Nanobody design against a Stenotrophomonas Imm33 domain protein

The surface the binder covers is a patch of strands and neighboring loops, where aromatic and leucine side chains lie among charged ones. It belongs to an Imm33 domain-containing immunity protein from Stenotrophomonas, and the binder is a 122-residue nanobody (VHH). All structures and effects on binding are computed, not measured, and reflect how a structure prediction model judges the interface.

Target sequence: MAQQAEVCKRYGAEIDMPEAESKLGLTPSAACGVLPIHGLRHLPRGDASGWYVWSGDYSEDPDFFEPLHVNHALSSAMVFARYLALPPGWRFLIGADGYEDVWYDASLLATE

Starting nanobody: QVQLQESGGGSVQPGGSLTLSCAASGYTSGTYREGWFRQAPGKENEGVAAILTDTGQITYADSVKGRFTISRDNAKDTVYLRMNSLKPEDTAIYYCASLKLGPNPPDEKYYWGQGTQVTVSS

Here is the predicted structure of the unmutated complex.
Amino acid sequence: MAQQAEVCKRYGAEIDMPEAESKLGLTPSAACGVLPIHGLRHLPRGDASGWYVWSGDYSEDPDFFEPLHVNHALSSAMVFARYLALPPGWRFLIGADGYEDVWYDASLLATE
Amino acid sequence: QVQLQESGGGSVQPGGSLTLSCAASGYTSGTYREGWFRQAPGKENEGVAAILTDTGQITYADSVKGRFTISRDNAKDTVYLRMNSLKPEDTAIYYCASLKLGPNPPDEKYYWGQGTQVTVSS
Repeated sequence: MAQQAEVCKRYGAEIDMPEAESKLGLTPSAACGVLPIHGLRHLPRGDASGWYVWSGDYSEDPDFFEPLHVNHALSSAMVFARYLALPPGWRFLIGADGYEDVWYDASLLATE
Repeated sequence: QVQLQESGGGSVQPGGSLTLSCAASGYTSGTYREGWFRQAPGKENEGVAAILTDTGQITYADSVKGRFTISRDNAKDTVYLRMNSLKPEDTAIYYCASLKLGPNPPDEKYYWGQGTQVTVSS
């Protein structure tokens, strides 16, 4: 929680922590910390937090993103977990040597 | 198809300056996250600086803050990296990169330039 609040404060974002039981879409490579890691957040819907987190090139494989509870990403201290309190509309890219790129993209809030 | 062409690399003594340019062609409507990455021999590719084409929001790696400045010429779709106070540890191949942003992960596409060598040595 402290790391999440620090990121939000650094970028002037509201803190919007997803429900612990909600889910994010995650690739195995990003879960293992393979860089660079990309993330983007849609509006929450149902049990989805809105988060999609991946590394490497996107694939159209229907199993590309696997569901993971937000609480599991936090308890496992996944490298991207510090960004998860960023509200819908926010993006991040995590690179080597602590490179951190975080920005807002209103286009993520368009309805499906 | 988006293509990126870097220029401006070269050799310089420590404390010197260089400016890299990256001319983009083939951009479509929408927003791009433009930036620079670099790779030294035996090291991972690392981010250096990035800029957003619509708002101009900028990010720098901690290792270059205060020394490097990213900017863009919106009319030419050209991004620049002005590198001051260069150190031997800045020696690397510098790659221009551009990410087309989309509302969903499948809409996103990364484009890379060929790279330009920057060498800082006495």

Residues are numbered sequentially along each chain, not by an antibody scheme. Mutations are always in the binder, and each design is made from and compared with the parent sequence, the best one up to that point.

The first design is Gly102→Pro in CDR3, where the glycine backbone hydrogen-bonds to target Arg91. Following this mutation, the binder is predicted to bind much less tightly. The model cannot place it reliably. Proline lacks a backbone NH and restricts the chain's angles, either of which could upset the loop beside Arg91.

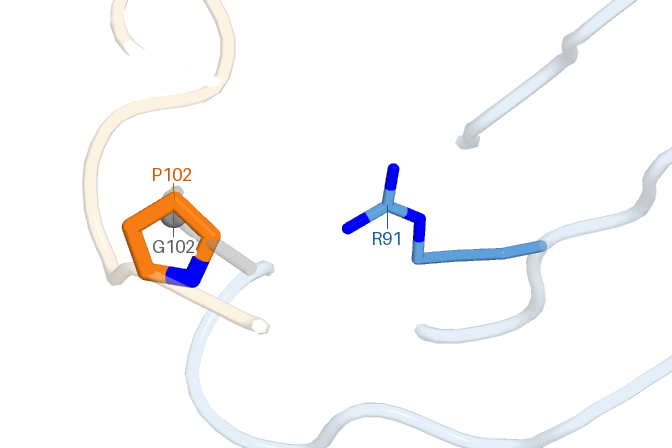
Gly102→Pro beside target Arg91, with the old side chain in gray, the new one in orange and target residues in blue. Each close-up shows one of several predicted models, with close polar atoms joined by dashes; the text goes by what most predictions agree on, which may be fewer bonds.

Pro105→Ala + Glu108→Pro changes two CDR3 residues. Pro105 nestles among target Leu40, Tyr52, Trp54, Tyr58 and Phe65, while Glu108 lies against target Trp54 and forms a salt bridge with Arg91. The pair yields a far looser binder in the prediction. No dependable pose emerges. Poorer filling of the aromatic pocket and loss of the salt bridge are both plausible causes.

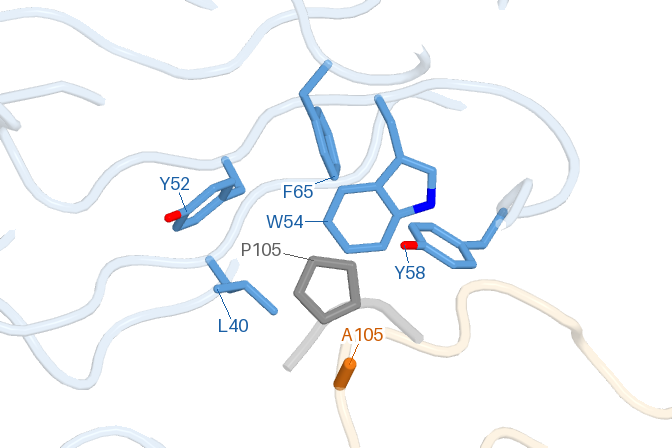
Pro105→Ala, laid onto the parent's pose, with target Leu40, Tyr52, Trp54, Tyr58 and Phe65.

Leu101→Trp + Tyr110→Met, also in CDR3, replaces a leucine resting on target Arg91 and Trp103 and a tyrosine resting on target His38 and Leu93. The binder bearing both is expected to engage the target less tightly than the parent sequence. Its placement is uncertain. Tryptophan may be too bulky for the leucine's space, but this design does not separate the two mutations.

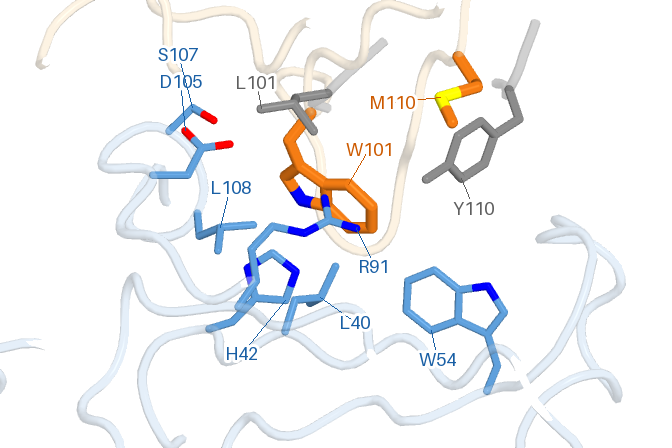
Leu101→Trp + Tyr110→Met with nearby target residues, including Leu40, Trp54 and Arg91.

Tyr110→Trp enlarges the ring that meets target His38 and Leu93. This form is predicted to grip the target about as tightly as the parent, and is not kept. The tryptophan still meets His38 but leaves Leu93, so extra aromatic surface seems to offer little here.

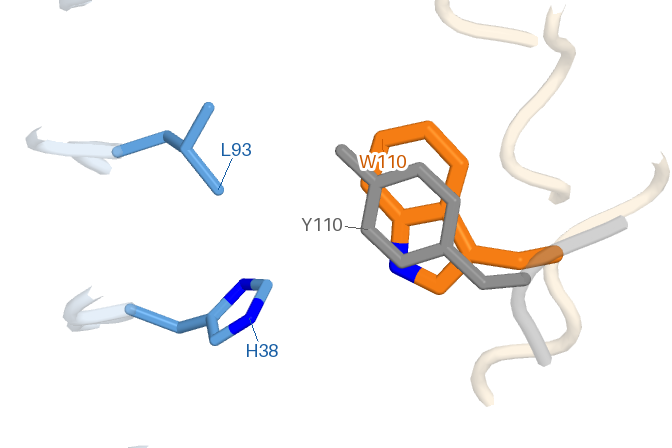
Tyr110→Trp with target His38 and Leu93.

Ser29→Asp + Tyr110→Ile combines a change at a CDR1 serine that has no stable target contact with removal of that same ring. Following these mutations, the binder should bind about as tightly as before, according to the model, and the parent stays. Neither new residue makes a lasting contact, which suggests that the tyrosine's packing is dispensable.

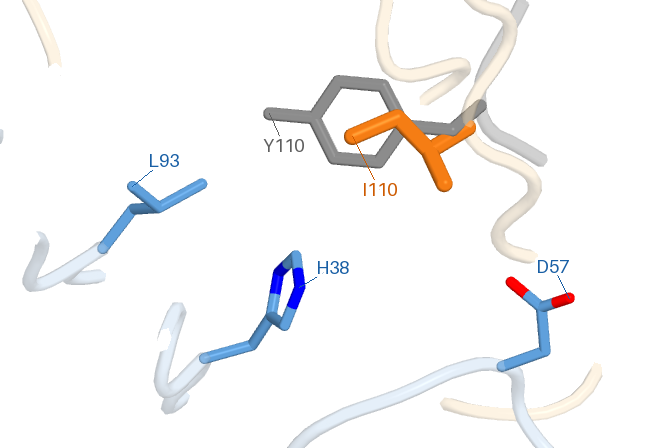
Tyr110→Ile with target His38, Asp57 and Leu93.

Glu108→Val replaces the glutamate that lies along target Trp54 and pairs with Arg91. It yields a looser binder in the calculation. The model settles on no clear pose. Short, branched and nonpolar, valine probably cannot supply the polar partner that the arginine favors.

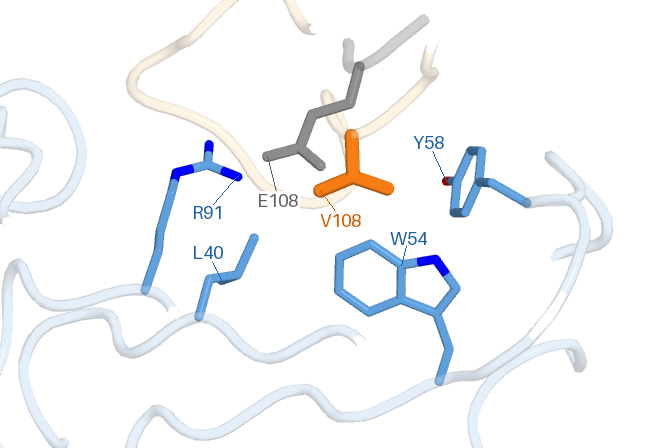
Glu108→Val with target Leu40, Trp54, Tyr58 and Arg91.

Gln57→Phe alters a CDR2 glutamine that hydrogen-bonds to the backbone of target Val102 and leans on target Trp103. The binder bearing it is predicted to engage the target far less tightly. There is no trustworthy structure to inspect, but a phenyl ring cannot replace that hydrogen bond and may crowd the strand.

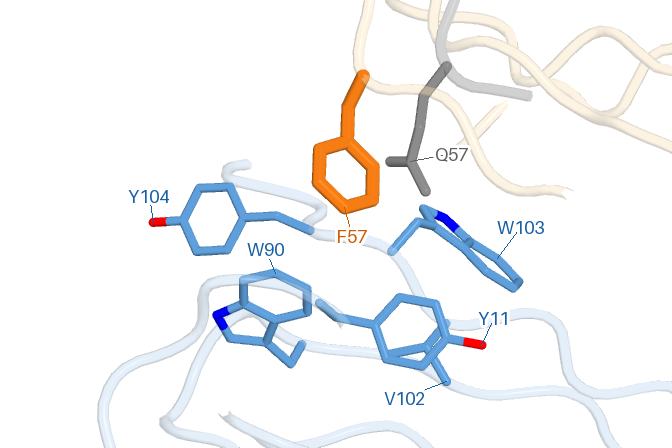
Gln57→Phe with nearby target residues, including Val102, Trp103 and Tyr104.

Pro106→Ser + Glu108→Gln changes a CDR3 proline touching target Tyr58 and the glutamate that meets target Trp54 and Arg91. This form is predicted to grip more tightly, and it becomes the parent sequence. Ser106 still touches Tyr58, and Gln108 stays against Trp54 while trading the salt bridge for a hydrogen bond to Arg91. Binder Tyr110 gains a hydrogen bond to target His38, while binder Leu101 and Gly102 lose their contacts with Arg91. A negative charge at 108 appears unnecessary, though neither mutation can be credited alone.

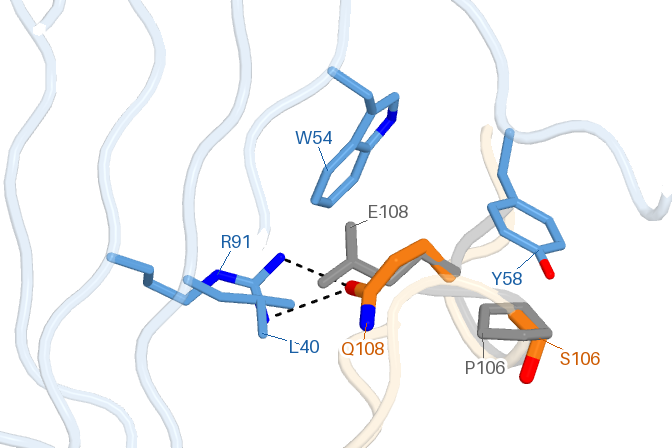
Pro106→Ser + Glu108→Gln with target Leu40, Trp54, Tyr58 and Arg91.

Asn104→Ser shortens a CDR3 residue that only grazes target Leu40 and His42. Following this mutation, the binder is expected to bind less tightly. Serine grazes the same residues, so the contacts do not explain the loss.

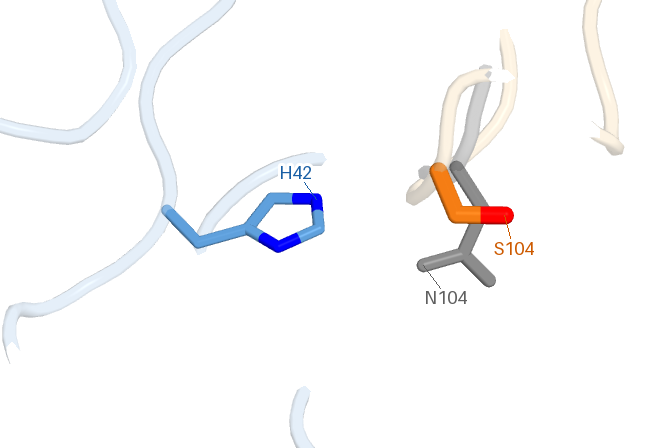
Asn104→Ser beside target His42.

Thr59→Lys replaces a CDR2 threonine that sits against target Tyr99 and Asp101 and hydrogen-bonds to the aspartate. Applied to the parent, it yields a looser predicted binder. Lysine keeps the packing but bonds to the backbone of target Glu100 instead, and forms no salt bridge. A short hydroxyl side chain seems better matched to Asp101 than a long, flexible cation.

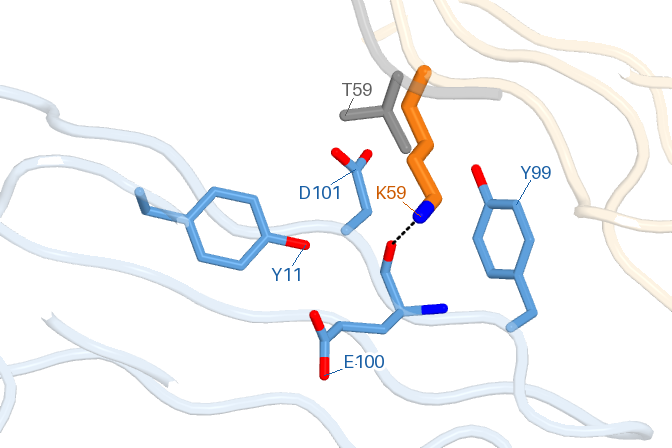
Thr59→Lys with target Tyr11, Tyr99, Glu100 and Asp101.

Pro103→Gly removes the ring from a CDR3 residue whose backbone hydrogen-bonds to target His42. The binder bearing it engages the target less tightly in the model. The backbones of binder Gly102 and Gly103 now bond to target Ser107, and binder Phe37 and Gln108 pick up target Leu93 and Tyr58, respectively. However, binder Pro105 loses target Leu40 and Tyr52, and binder Leu52 loses target Trp103. Consecutive glycines probably let the loop slip from its seat.

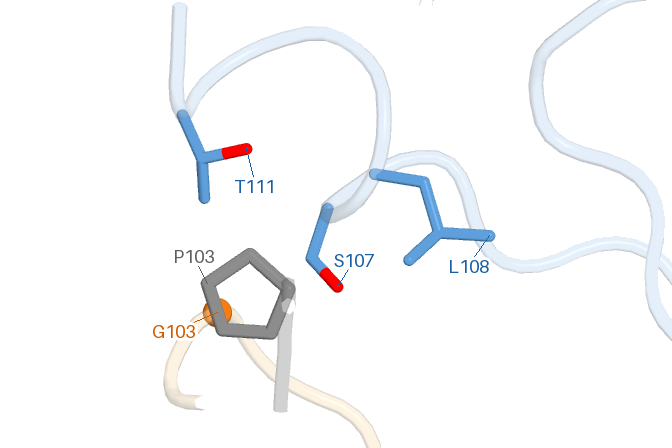
Pro103→Gly with target Ser107, Leu108 and Thr111.

Leu52→Arg + Pro103→Gln changes a CDR2 leucine resting on target Trp103, together with the proline bonded to target His42. This form is predicted to grip far less tightly. The model finds no convincing arrangement. A charge in place of a hydrophobic contact could be responsible, as could a change in loop shape.

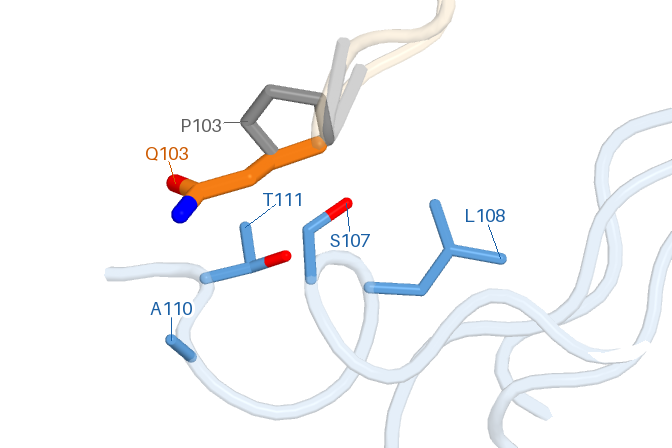
Pro103→Gln with target Ser107, Leu108, Ala110 and Thr111.

Leu99→Glu puts an acid in CDR3 where the leucine just brushes target Arg91. Following this mutation, predicted binding is about as tight as the parent's, and the parent stays. Glu99 forms a salt bridge with Arg91, binder Arg33 adds contacts with target Tyr99 and Asp101, and binder Gln57 regains its bond to the target Val102 backbone. Binder Tyr110 loses its hydrogen bond to target His38. That loss and the cost of stripping water from the charges may offset the gains.

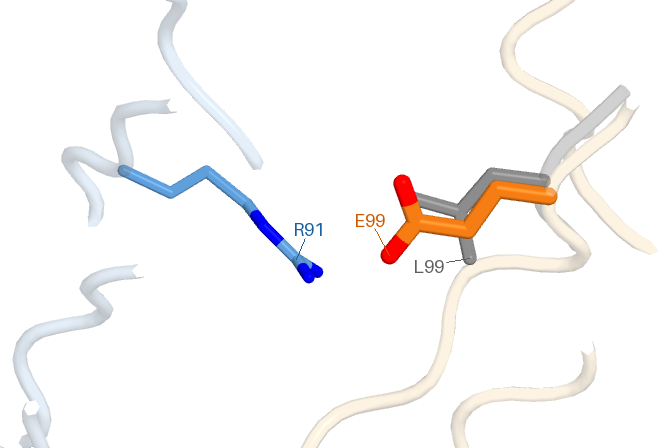
Leu99→Glu beside target Arg91.

Leu99→Tyr + Gln108→Tyr replaces the leucine near target Arg91 and the glutamine that bonds to that arginine and lies along target Trp54. The pair yields a much looser binder in the prediction. Binder Tyr99 reaches target Leu93 and Tyr108 meets target His38 and Trp54, but the bond from 108 to Arg91 is gone and binder Thr59 loses target Tyr99. Two added rings may be more than this area can accommodate.

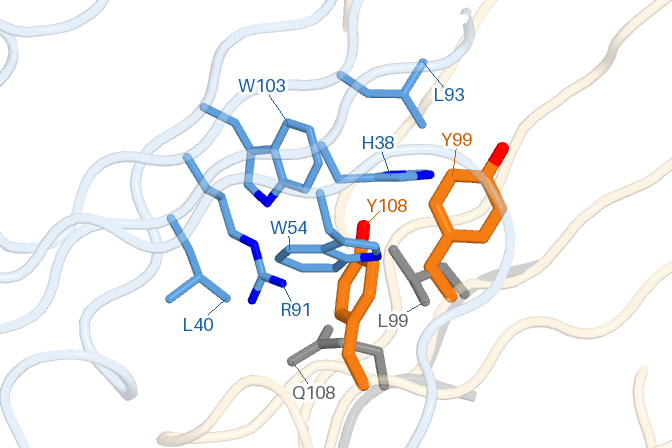
Leu99→Tyr + Gln108→Tyr with target His38, Leu40, Trp54, Arg91, Leu93 and Trp103.

Tyr110→Met, this time alone, removes a ring that both contacts and hydrogen-bonds to target His38. The binder bearing it is predicted to engage the target more tightly, and becomes the parent sequence. Methionine only skims target His38, Asp57 and Leu93, so direct contacts do not account for the gain. The result casts suspicion on Leu101→Trp in the earlier pairing, although the parent was different then.

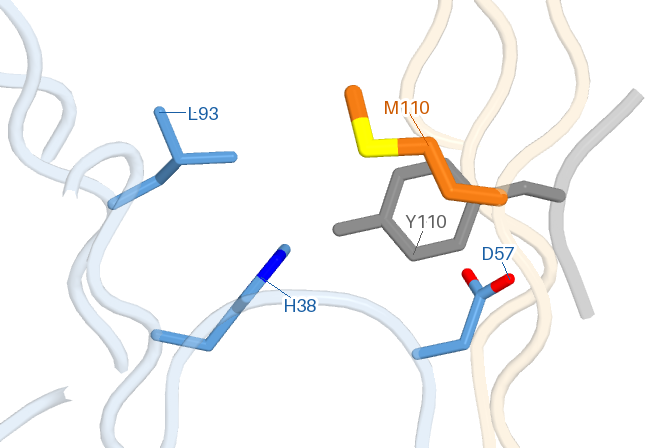
Tyr110→Met with target His38, Asp57 and Leu93.

Pro103→Trp puts a large ring on the residue whose backbone bonds to target His42. This form is expected to grip much less tightly. The tryptophan lies against target Leu108 and Glu112 and hydrogen-bonds to the glutamate, but the His42 bond disappears. Binder Leu101 gains target Asp105, and target Tyr58 exchanges binder Ser106 for Gln108, while binder Pro105 loses target Leu40 and Phe65. With glycine before it, the tryptophan seems to reach its new partners by pulling the loop out of place.

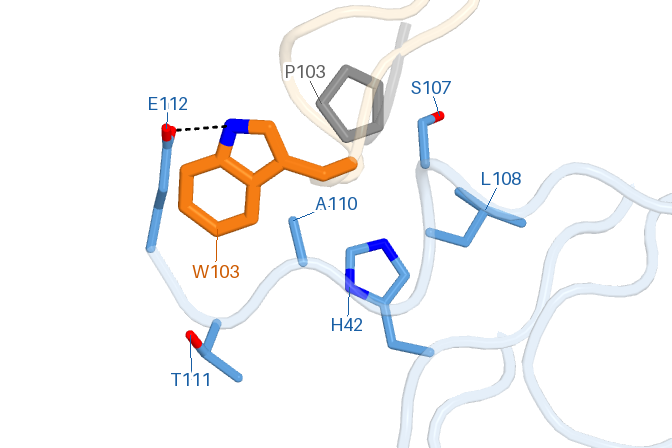
Pro103→Trp with target His42, Ser107, Leu108, Ala110, Thr111 and Glu112.

Gly102→Glu adds a side chain where the glycine now has only slight contact with target Arg91, Ser107 and Leu108. Following this mutation, the binder is predicted to bind more tightly, and it becomes the parent sequence. The backbone hydrogen bond to Arg91 returns, with no salt bridge. Binder Leu99, Leu101 and Pro103 gain target Trp103, Arg91 and Ser107, respectively, while binder Pro105 and Ser106 leave target Tyr58. Glutamate may steady the loop, being less flexible than glycine without proline's constraints.

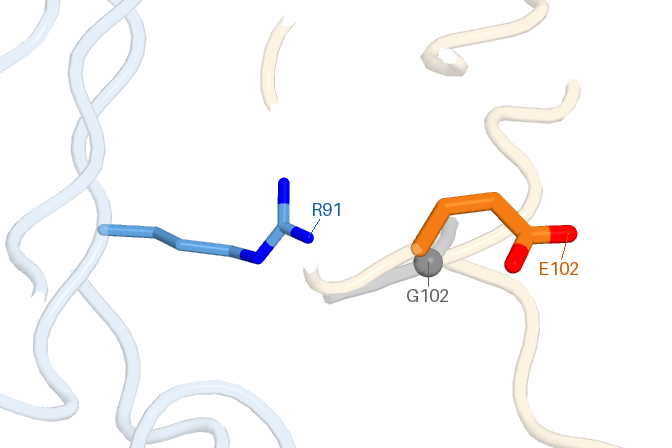
Gly102→Glu beside target Arg91.

Pro103→Trp is tried again, now next to Glu102, where the proline bonds to target His42 and touches Ser107. Applied to this parent, it yields a tighter predicted binder and is carried forward. The tryptophan keeps the backbone bond to His42, lies against target His42, Leu108, Ala110 and Glu112, and hydrogen-bonds to the backbones of Leu108 and Ala110. The two attempts differ only at binder position 102, so Glu102 probably holds the loop in a shape that lets the ring fit.

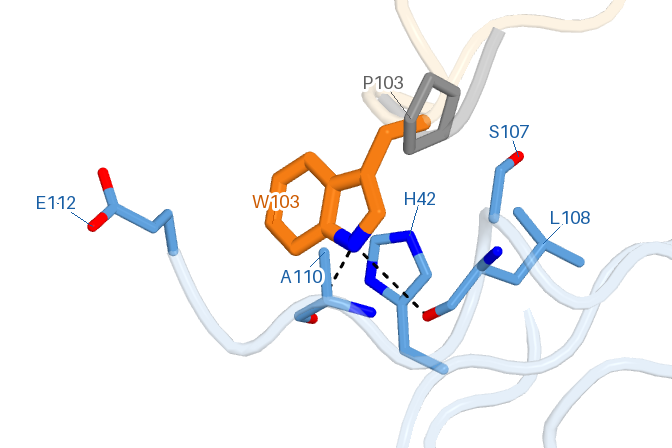
Pro103→Trp with target His42, Ser107, Leu108, Ala110 and Glu112.

Arg33→Asn shortens a CDR1 arginine that forms a salt bridge with target Asp101 and rests on target Trp103. The binder bearing it engages the target far less tightly in the prediction. Asn33 has no persistent contact, the binder shifts position, and binder Phe37 and Leu99 lose target Leu93 and Trp103, respectively. The arginine's reach and charge appear to anchor the whole arrangement.

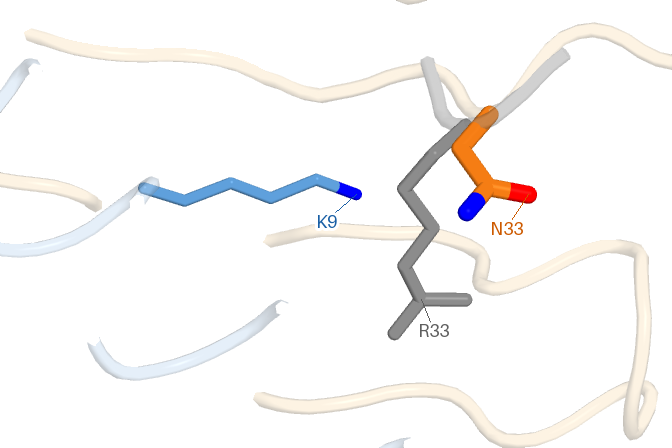
Arg33→Asn with target Lys9, the parent laid onto the new pose.

The best design overall carries Gly102→Glu + Pro103→Trp + Pro106→Ser + Glu108→Gln + Tyr110→Met, all in CDR3. It is predicted to bind far more tightly than the starting nanobody, and its interface is modelled with confidence.

Final sequence: QVQLQESGGGSVQPGGSLTLSCAASGYTSGTYREGWFRQAPGKENEGVAAILTDTGQITYADSVKGRFTISRDNAKDTVYLRMNSLKPEDTAIYYCASLKLEWNPSDQKMYWGQGTQVTVSS

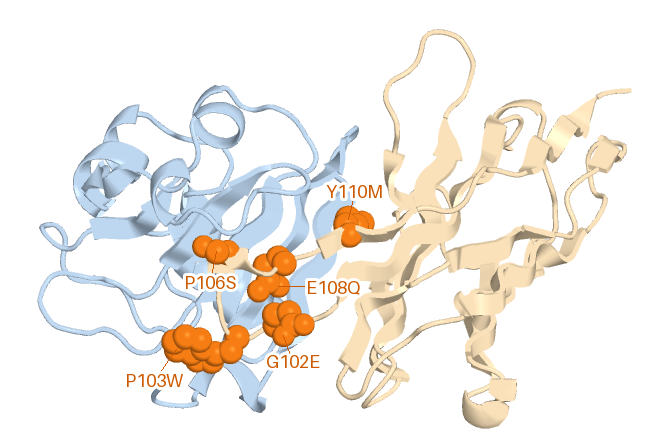
The final complex, with the target in pale blue, the binder in pale orange and the side chains that differ from the start as orange spheres.

Around target Tyr99, Asp101 and Trp103, the predictions favor the binder's original residues: a long, positive arginine at 33 and a small hydroxyl-bearing threonine at 59. Binder Leu52, Leu99 and Leu101 cover the target tryptophan, though 99 also tolerates glutamate. Glutamine is preferred to phenylalanine at 57, even though it makes no steady contact in the final model.

In CDR3, the predictions favor a loop that keeps its backbone bonds to target Arg91 and His42 and seats Pro105 against target Tyr52 and Phe65. That means glutamate at 102, tryptophan at 103 only alongside it, and asparagine rather than serine at 104. Position 108 suits a long polar side chain that lies along target Trp54 and bonds to Arg91, best seen as glutamine together with Ser106. Position 110 is permissive, with methionine preferred. The predictions argue against proline at 102, glycine at 103, valine at 108, lysine at 59, paired tyrosines at 99 and 108, and any new contact that comes at the price of unseating the loop.